# Fitting a nanobody to a bacterial monooxygenase

The surface this nanobody covers runs from a helix, across a proline-rich loop, to a strand near the end of the target's chain. The target is an antibiotic biosynthesis monooxygenase from Hyphomonadaceae, possibly just one domain of it. Every structure and binding effect here is computed, not measured.

Target sequence: MLHVYAKITPKPEHYEHAKSAVEAIVPATVKETGCARFEFFTDPNSTTLHLVETWTDQTALDAHYAQPYTKKVFAAYQDWLAKPPEVQTMTRLA

Starting nanobody: QVQLQESGGGLVQPGGSLRLSCAASGSISSSNSMGWYRQAPGKQRELVAAILVGGFTWYADSVKGRFTISRDNAKNTVYLQMNSLKPEDTAVYYCTAWNFLTGEEYWGQGTQVTVSS

A model of the two together, with the target as the first chain:
């Protein structure tokens, strides 16, 4: 299992754009082969966005990144984010 | 110990191209994000390009369409292809690697890029 955490820091004027773009892809993403977890969160102040993901392997994650709808989100994020998305793989401890 | 070694800097004419390379050693792995910062004299360091764990790339507005970052995980090396260079791209370019959850951050020694006629 491959576990991924992503932190997304939109420019304040683009928070709703960044949020809506990922919300729109969640239904399709959770149906992708190898998607075990794809959960989308905001912080209490609605300033940052967060993804917690689990994929069966790297091939499944690569397929997700290759989806047209995922590429569209990344393309829009070039203009909407204050900084690059912060993406990290994690090892489950419990 | 983690070490980052840059290469490929130099003097180039406006409109020219350079390719920077950064070889990583030690405990840096494909699970780290990597990127390039630059610092011109009298200016703050700025992030130029980044490549993340999932292969997602990010570019500063000043270099979009001209610079391309890529990563060869087999060689543990990241590249910055710089095309259509302008005098304003003159800076010391630093390779960096980081883990945002742990706060770990590694820097190379820098390589000088000078764009001048």
């Amino acid at each position: 299992m491959l576990h991924v955490y992503a932190k997304i820091t939109p420019k304040p004027e683009h928070y709703e754009h960044a949020k809506s773009a990922v919300e729109a892809i969640v239904p399709a993403t959770v149906k992708e082969t190898g998607c075990a977890r794809f959960e989308f969160f905001t912080d209490p102040n609605s300033t940052t966005l967060h993804l917690v993901e689990t994929w069966t392997d790297q091939t499944a994650l690569d397929a997700h990144y290759a989806q047209p709808y995922t590429k569209k989100v990344f393309a829009a994020y070039q203009d909407w984010l204050a900084k690059p998305p912060e993406v990290q793989t994690m090892t489950r401890l419990a | 110990q983690v070490q980052l070694q840059e290469s490929g800097g130099g003097l180039v004419q406006p409109g020219g191209s350079l390719r920077l390379s950064c070889a990583a050693s030690g405990s840096i792995s494909s699970s780290n994000s990597m990127g390039w910062y630059r610092q011109a004299p009298g200016k703050q360091r700025e992030l130029v390009a980044a490549i993340l764990v999932g292969g997602f790339t990010w570019y500063a507005d000043s270099v979009k369409g001209r610079f391309t970052i890529s990563r060869d995980n087999a060689k543990n090396t990241v590249y910055l292809q710089m095309n259509s260079l302008k005098p304003e791209d003159t800076a010391v370019y630093y390779c960096t690697a980081w883990n945002f959850l742990t706060g770990e951050e590694y820097w190379g020694q820098g390589t000088q890029v000078t764009v001048s006629s």

Numbering is sequential along each chain, with no antibody scheme. Mutations are always in the binder, and each mutant is built on and compared with the baseline, the best design so far.

At the start, the binder's CDR2 loop lies over the target's F74, Q78 and K83 to V87, while its CDR3 loop meets Y5, K7, E86 to Q88 and M90.

## 1. What would you expect L52P/W98R/F100Y to do to binding?

Probably nothing: the prediction is about level, so the baseline stays. In CDR3, F100 lay across the target's Y5, K7 and E86 to Q88, whereas Y100 hydrogen-bonds through its backbone to T89. R98 reaches the target's V87 backbone, where W98 had no steady partner. In CDR2, P52 touches the target's P84 instead of P85. The binder's N99 loses its bond to the target's Q88, so gains and losses may cancel.

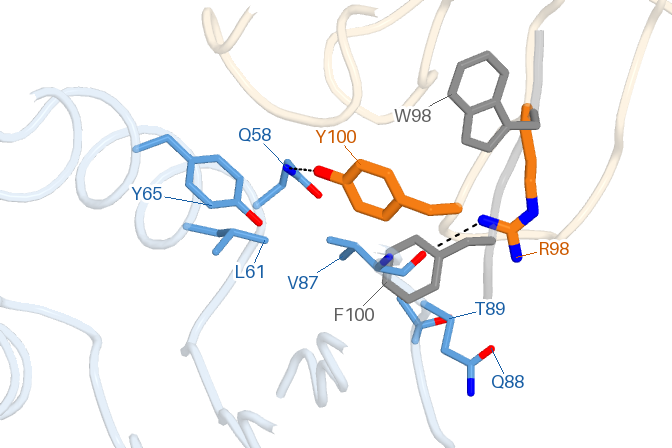
F100Y and W98R near the target's Q58, V87 and T89, with old side chains gray, new ones orange and target residues blue. Throughout, dashed lines are the polar contacts of just the one model drawn; the text follows the consensus of the predictions, so the two can differ.

## 2. Is the predicted effect of T57H/N99L/F100K positive, negative or null?

Essentially null, and the baseline holds. The binder shifts, and K100 hydrogen-bonds to the target's Q58 and T89. In exchange, CDR2's H57 loses the backbone bond to the target's Q78, and CDR3's L99, with no polar side chain, gives up Q88.

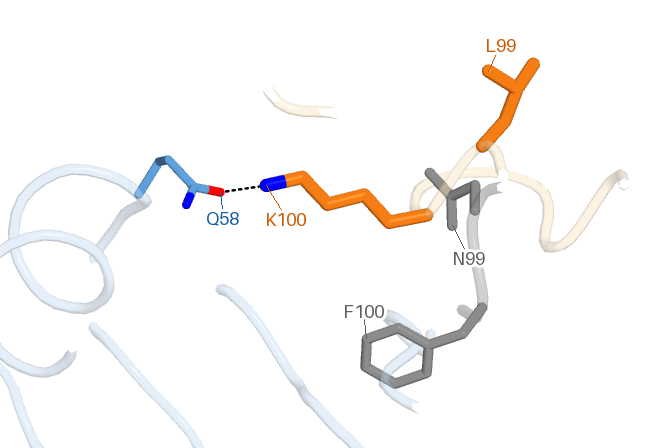
F100K and N99L, with the target's Q58.

## 3. Is modelled binding enhanced by G55D/W98R/F100Y?

Yes, it is predicted to be enhanced, and this mutant becomes the baseline. In a shifted pose, Y100 rests against the target's V87 and T89 and hydrogen-bonds to Q58, which phenylalanine's ring cannot do. The backbones of the binder's Y100 and L101 bond to the target's T89, and R98 again finds the V87 backbone.

Mutant 1 had the same CDR3 pair without a gain, so the CDR2 change seems to matter. Yet position 55 has no steady contact before or after, leaving the difference unexplained.

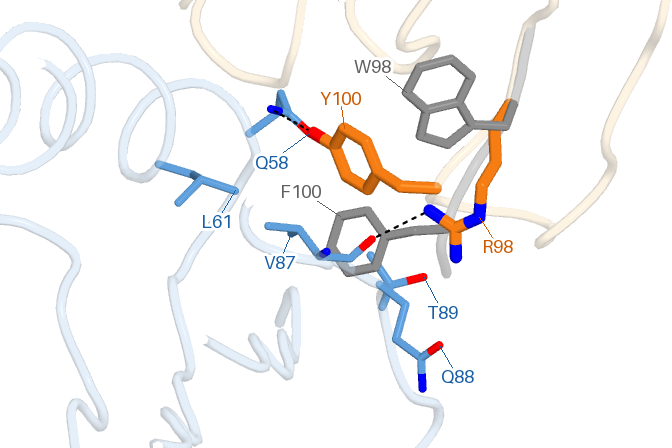
F100Y and W98R beside the target's Q58, L61 and V87 to T89.

## 4. Is F56L/Y59W/Y100R predicted to strengthen or weaken binding?

It is predicted to weaken it greatly. In CDR2, F56 spanned the target's Y65, K71 and F74, but the smaller L56 reaches only F74. R100 keeps the bond to the target's Q58 but no longer nestles against V87 and T89. A backbone bond from CDR2's W59 to the target's Q78 apparently cannot make up for the missing rings.

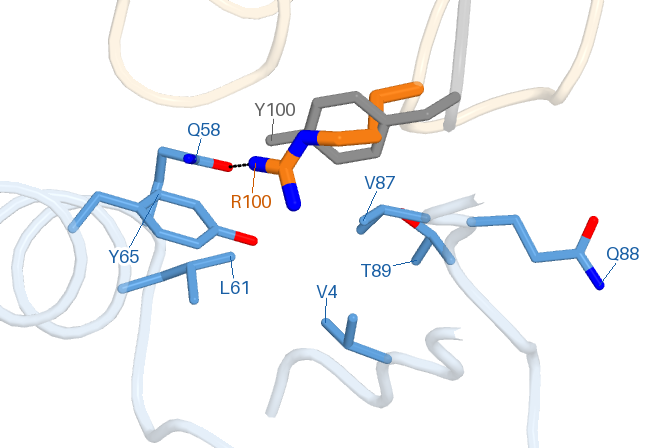
Y100R among the target's Q58, L61, V87 and T89.

## 5. Does N32Y/D55G/Y100F retain less predicted affinity than the baseline?

Yes, it retains less in the model. The pose shifts, and F100 returns to the target's Y5 and E86 to Q88, abandoning Q58 and T89. The binder's R98 leaves the target's V87 and ends up near the like-charged K83. Positions 32, in CDR1, and 55 have no steady contacts either way. Tyrosine's hydroxyl may help hold CDR3 in place, though it is not tested alone.

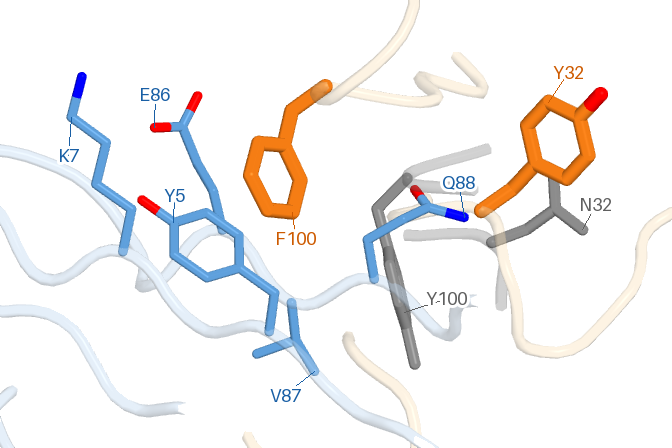
Y100F and N32Y, with the target's Y5, K7 and E86 to Q88.

## 6. Does V53I/T57K weaken or strengthen the modelled association?

It does neither in the prediction, and the baseline stays. In CDR2, I53 meets the target's Y65 and V87 just as valine did, so this hydrophobic spot seems to have room for another carbon. K57, like threonine, only grazes the target's Q78.

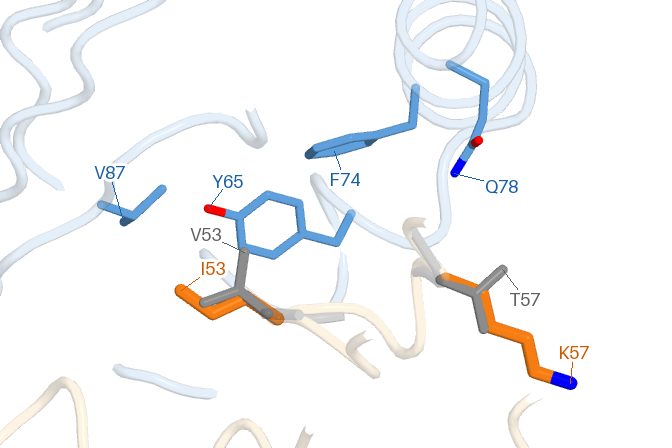
V53I and T57K near the target's Y65, F74, Q78 and V87.

## 7. What should T57L/W58F/R98W do to the strength of binding?

Probably weaken it, by the model's account. CDR2's W58 stretched from the target's Q78 and L81 to K83 and P84. The smaller F58 covers only A82 to P84. W98 drops arginine's bond to the target's V87, while L57 stays marginal. Either loss could account for the decline.

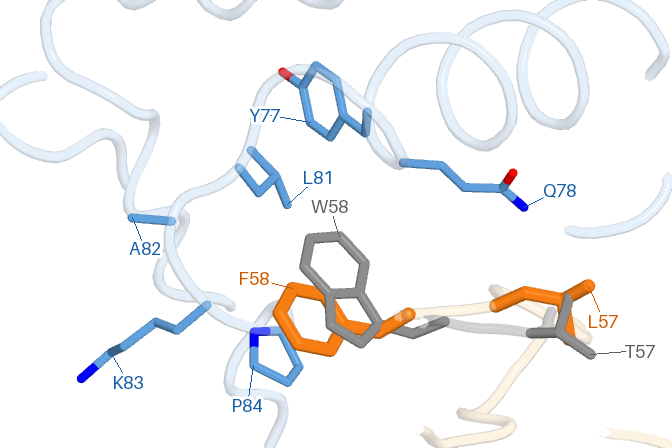
W58F and T57L beside the target's Q78 and L81 to P84.

## 8. Is the computed effect of F56Y/Y100W on affinity positive, negative or null?

Null, or close to it, so neither mutation is kept. Y56 preserves the contacts with the target's Y65, K71 and F74 and adds a bond to the Y65 backbone. W100 gives up the target's Q58 but covers L61 and V87 to T89, still pairing with the T89 backbone. These aromatic swaps appear tolerable together.

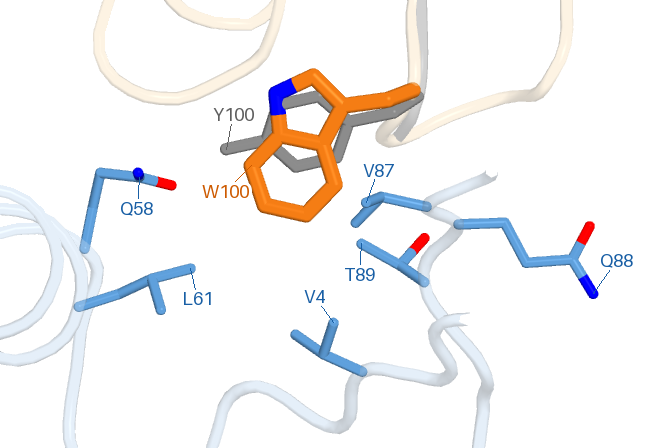
Y100W against the target's L61 and V87 to T89.

## 9. Does W58L/Y100D enhance predicted binding?

No, predicted binding is sharply diminished. The model cannot place this mutant with confidence, so its contacts are unknown. It removes both the tryptophan lying along the target's loop and the tyrosine lying along its strand, and the smaller replacements plausibly fill neither space.

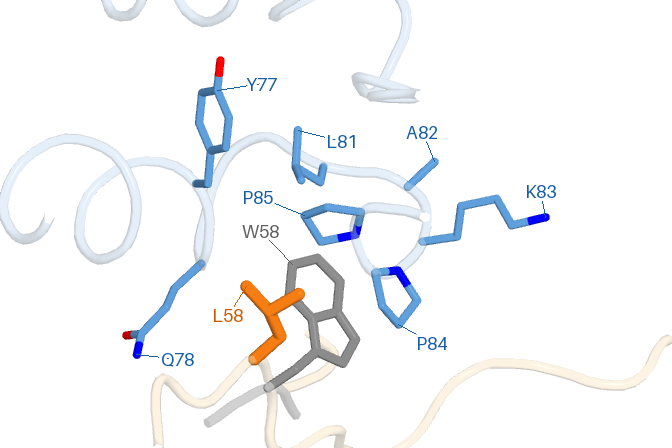
W58L, with the target's Y77, Q78 and L81 to P85.

## 10. Is F56L/T57Y/R98Q expected to strengthen or weaken binding?

It is expected to weaken it. L56 touches the target's F74 and P85 but lets go of Y65 and K71. Q98, shorter than arginine and uncharged, fails to hold the target's V87 backbone. Even the large Y57 only brushes the target's Q78.

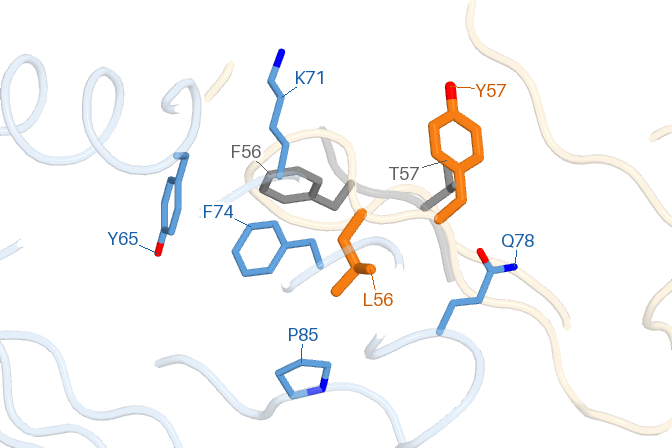
F56L and T57Y near the target's Y65, K71, F74 and Q78.

## 11. Does G54L/F56V/Y100F keep less modelled affinity than the baseline?

Yes, it is predicted to keep less. In CDR2, L54 gains contact with the target's L61 and Y65, which glycine hardly reached, while V56 loses K71. As in mutant 5, the pose shifts and F100 swings toward the target's Y5, with the bonds to Q58, V87 and T89 gone. The repeat suggests that phenylalanine favors a different seating of CDR3.

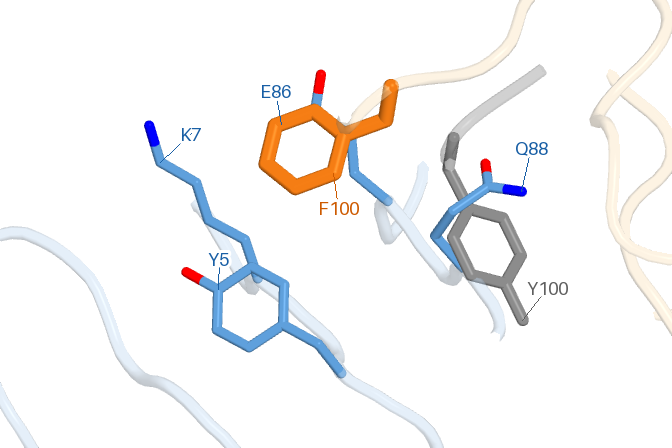
Y100F beside the target's Y5, K7, E86 and Q88.

## 12. Does L52Y/F56Y/W58N weaken or strengthen the predicted association?

It weakens it severely in the model, which finds no reliable placement. Y56 was tolerated in mutant 8, so suspicion falls on the others. Y52 may crowd the target's P84, and the small, polar N58 offers little of tryptophan's flat surface.

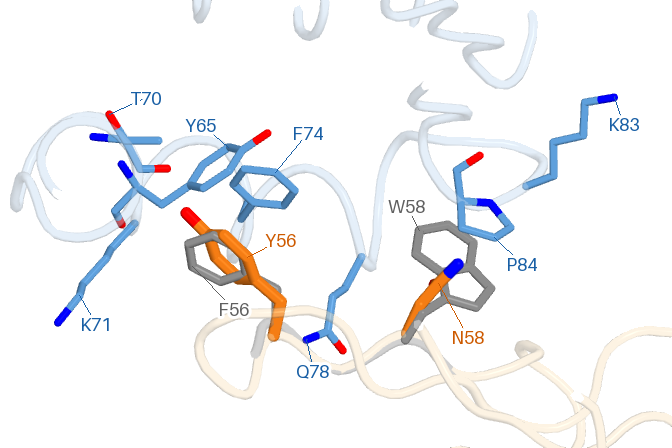
W58N and F56Y laid onto the baseline's pose, near the target's Y65, F74, Q78 and P84.

## 13. What would you expect N32Y/L52P to do to binding?

Probably strengthen it: the prediction improves, and this is the new baseline. P52 touches the target's P84 as leucine did, and position 32 still has no steady partner. The changes lie elsewhere. CDR1's S30 gains a hydrogen bond to the target's D62, the binder's V53 reaches F74, and its F56 trades Y65 and K71 for P85.

Proline restricts the backbone and may settle CDR2 into a useful shape. However, each mutation has appeared before without a gain, and neither can take the credit alone.

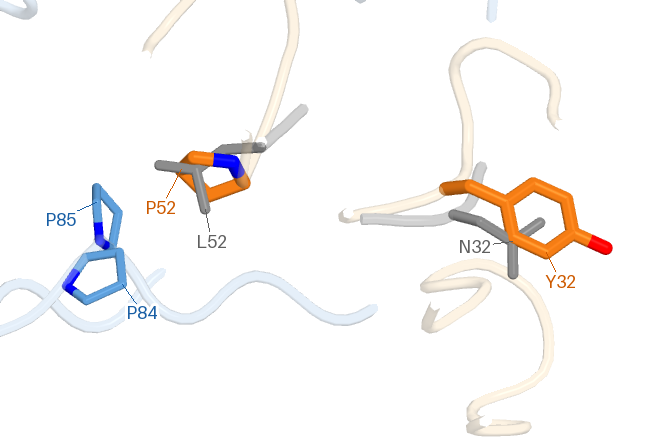
L52P and N32Y, with the target's P84 and P85.

## 14. Is the predicted effect of G54A/F56W/Y100E positive, negative or null?

Negative, in the model. A54 now leans on the target's Y65, and W56 extends to Y77 and Q78 and bonds to the F74 backbone. But E100 loses the target's Q58 and V87, keeping only the backbone pairing with T89, and the binder's S30 releases D62. More contact in CDR2 does not seem to offset these losses.

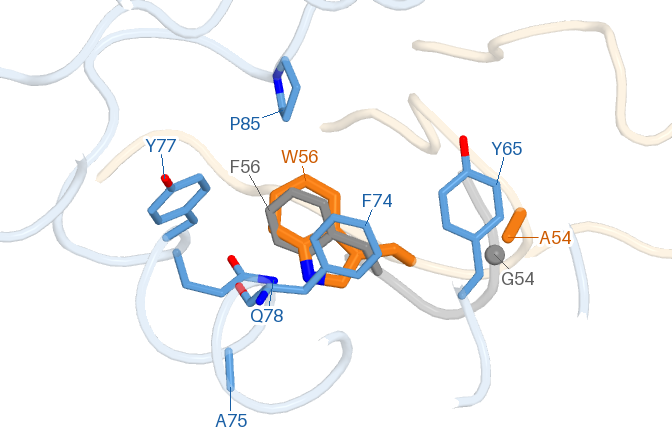
F56W and G54A among the target's Y65, F74, Y77, Q78 and P85.

## 15. Is computed binding enhanced by S30P/P52M?

No, it is predicted to be diminished. P30 has no hydrogen-bond donor and loses the target's D62. The flexible M52 touches both the target's P84 and P85, but the neighboring V53 comes away from F74 and V87.

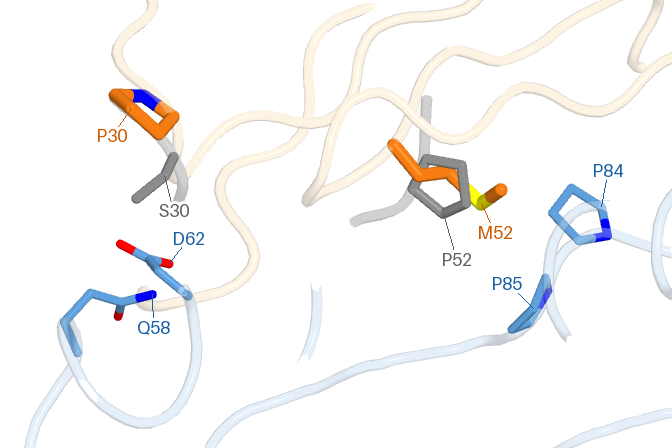
P52M and S30P, with the target's Q58, D62, P84 and P85.

## 16. Is S30K/R98N predicted to strengthen or weaken binding?

It is predicted to weaken it. Lysine might seem a natural partner for the target's D62, yet K30 finds no steady contact. The short N98 loses the target's V87 backbone and merely skims Q88. The binder's Y100 also slips from the target's Q58 and V87, hinting that R98 supports its neighbor.

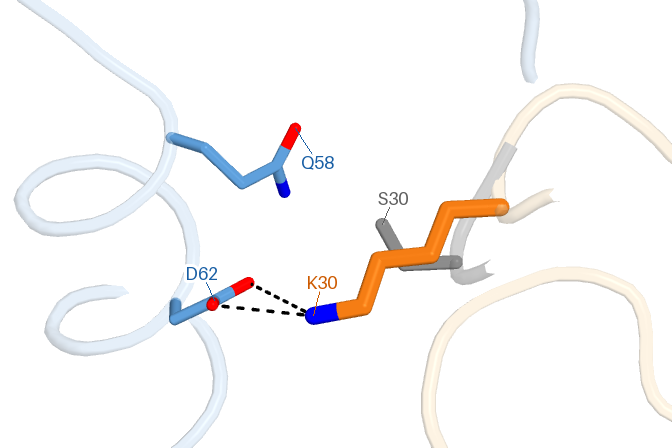
S30K near the target's Q58 and D62.

## 17. Does S31P/F56L retain less predicted affinity than the baseline?

Yes, less is retained in the model. CDR1's position 31 hardly meets the target's Q58 as either residue. L56 leaves the target's P85 for Y65 and K71 while keeping F74, so the contacts alone don't explain the drop. Leucine may suit this aromatic patch less than a ring does, or proline may strain CDR1.

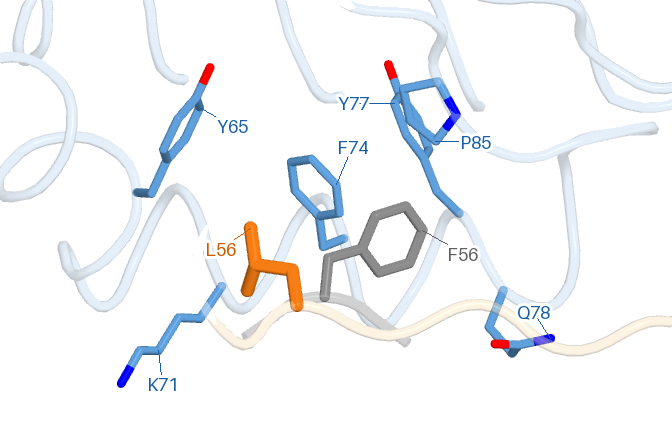
F56L among the target's Y65, K71, F74 and P85.

## 18. Does P52Q/D55G/R98W weaken or strengthen the modelled association?

It is predicted to weaken it greatly. In this baseline, D55 forms a salt bridge with the target's K71, which glycine cannot keep. W98 again loses the target's V87 backbone. Q52 leaves the target's P84 to bond with the P85 backbone and touch V87. The pose shifts, also breaking the salt bridge between the binder's framework D61 and the target's K11.

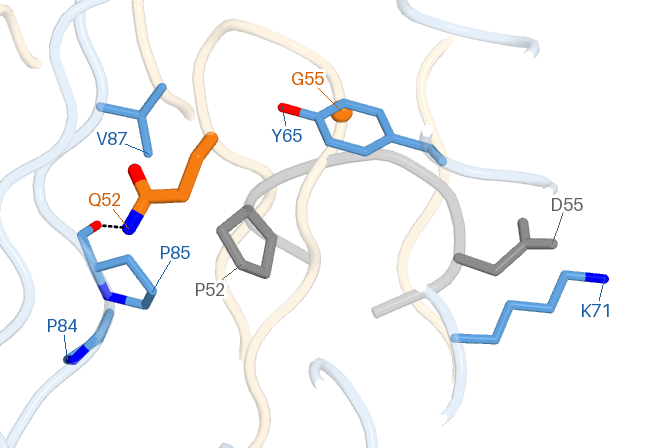
P52Q and D55G near the target's K71, P84, P85 and V87.

## 19. What would you expect S30K/V53S to do to binding?

Probably weaken it, the model says. K30 bonds to the target's Q58 instead of D62, and the polar S53 bonds to Y65 but loses F74. As the pose shifts, the binder's R98 and Y100 lose their bonds to the target's V87 and Q58. The new hydrogen bonds seem to come at the expense of existing ones.

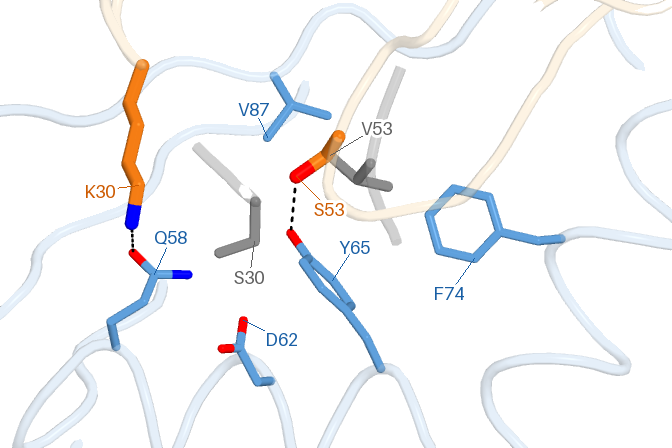
V53S and S30K, with the target's Q58, D62, Y65, F74 and V87.

## What this target wants

The best design is mutant 13, which carries N32Y/L52P/G55D/W98R/F100Y. It is predicted to bind far better than the starting nanobody, with a moderately confident interface.

Final sequence: QVQLQESGGGLVQPGGSLRLSCAASGSISSSYSMGWYRQAPGKQRELVAAIPVGDFTWYADSVKGRFTISRDNAKNTVYLQMNSLKPEDTAVYYCTARNYLTGEEYWGQGTQVTVSS

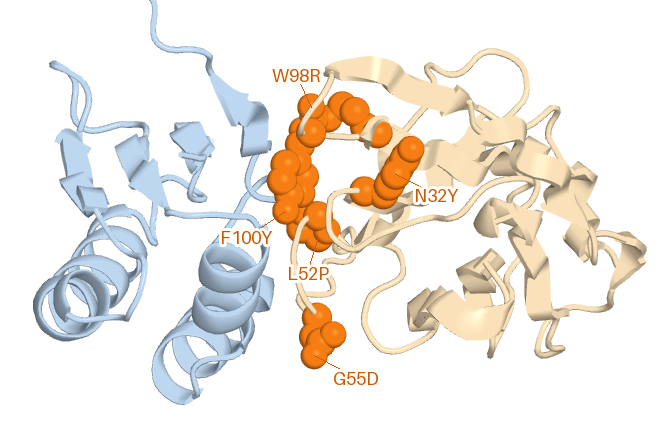
The final complex, with the target pale blue, the binder pale orange and the side chains changed from the start as orange spheres.

Because mutations always came in groups, preferences at single positions are inferences.

Along the target's strand, the predictions favor a CDR3 that hydrogen-bonds to the backbone. That means a long donor, arginine, at 98 for the target's V87, and tyrosine at 100 to reach Q58 while the binder's backbone pairs with T89. Tryptophan at 100 also appears tolerable.

Over the helices and loop, they favor large rings and compact hydrophobic side chains in CDR2. W58 covers the target's Q78, K83 and P84, and phenylalanine or tyrosine at 56 meets F74. Valine or isoleucine at 53 fits against the target's Y65 and V87, and proline at 52 sits by P84. Around the rim, the binder's S30, D55, D61 and K64 pair with the target's D62, K71, K11 and D79, respectively. Position 57 offers little contact with any side chain tried.

The predictions argue against shrinking W58, putting an aliphatic residue at 56, placing an acid or phenylalanine at 100, and replacing R98 or S30. They give no reward for a new contact that costs the binder its hold on the target's strand.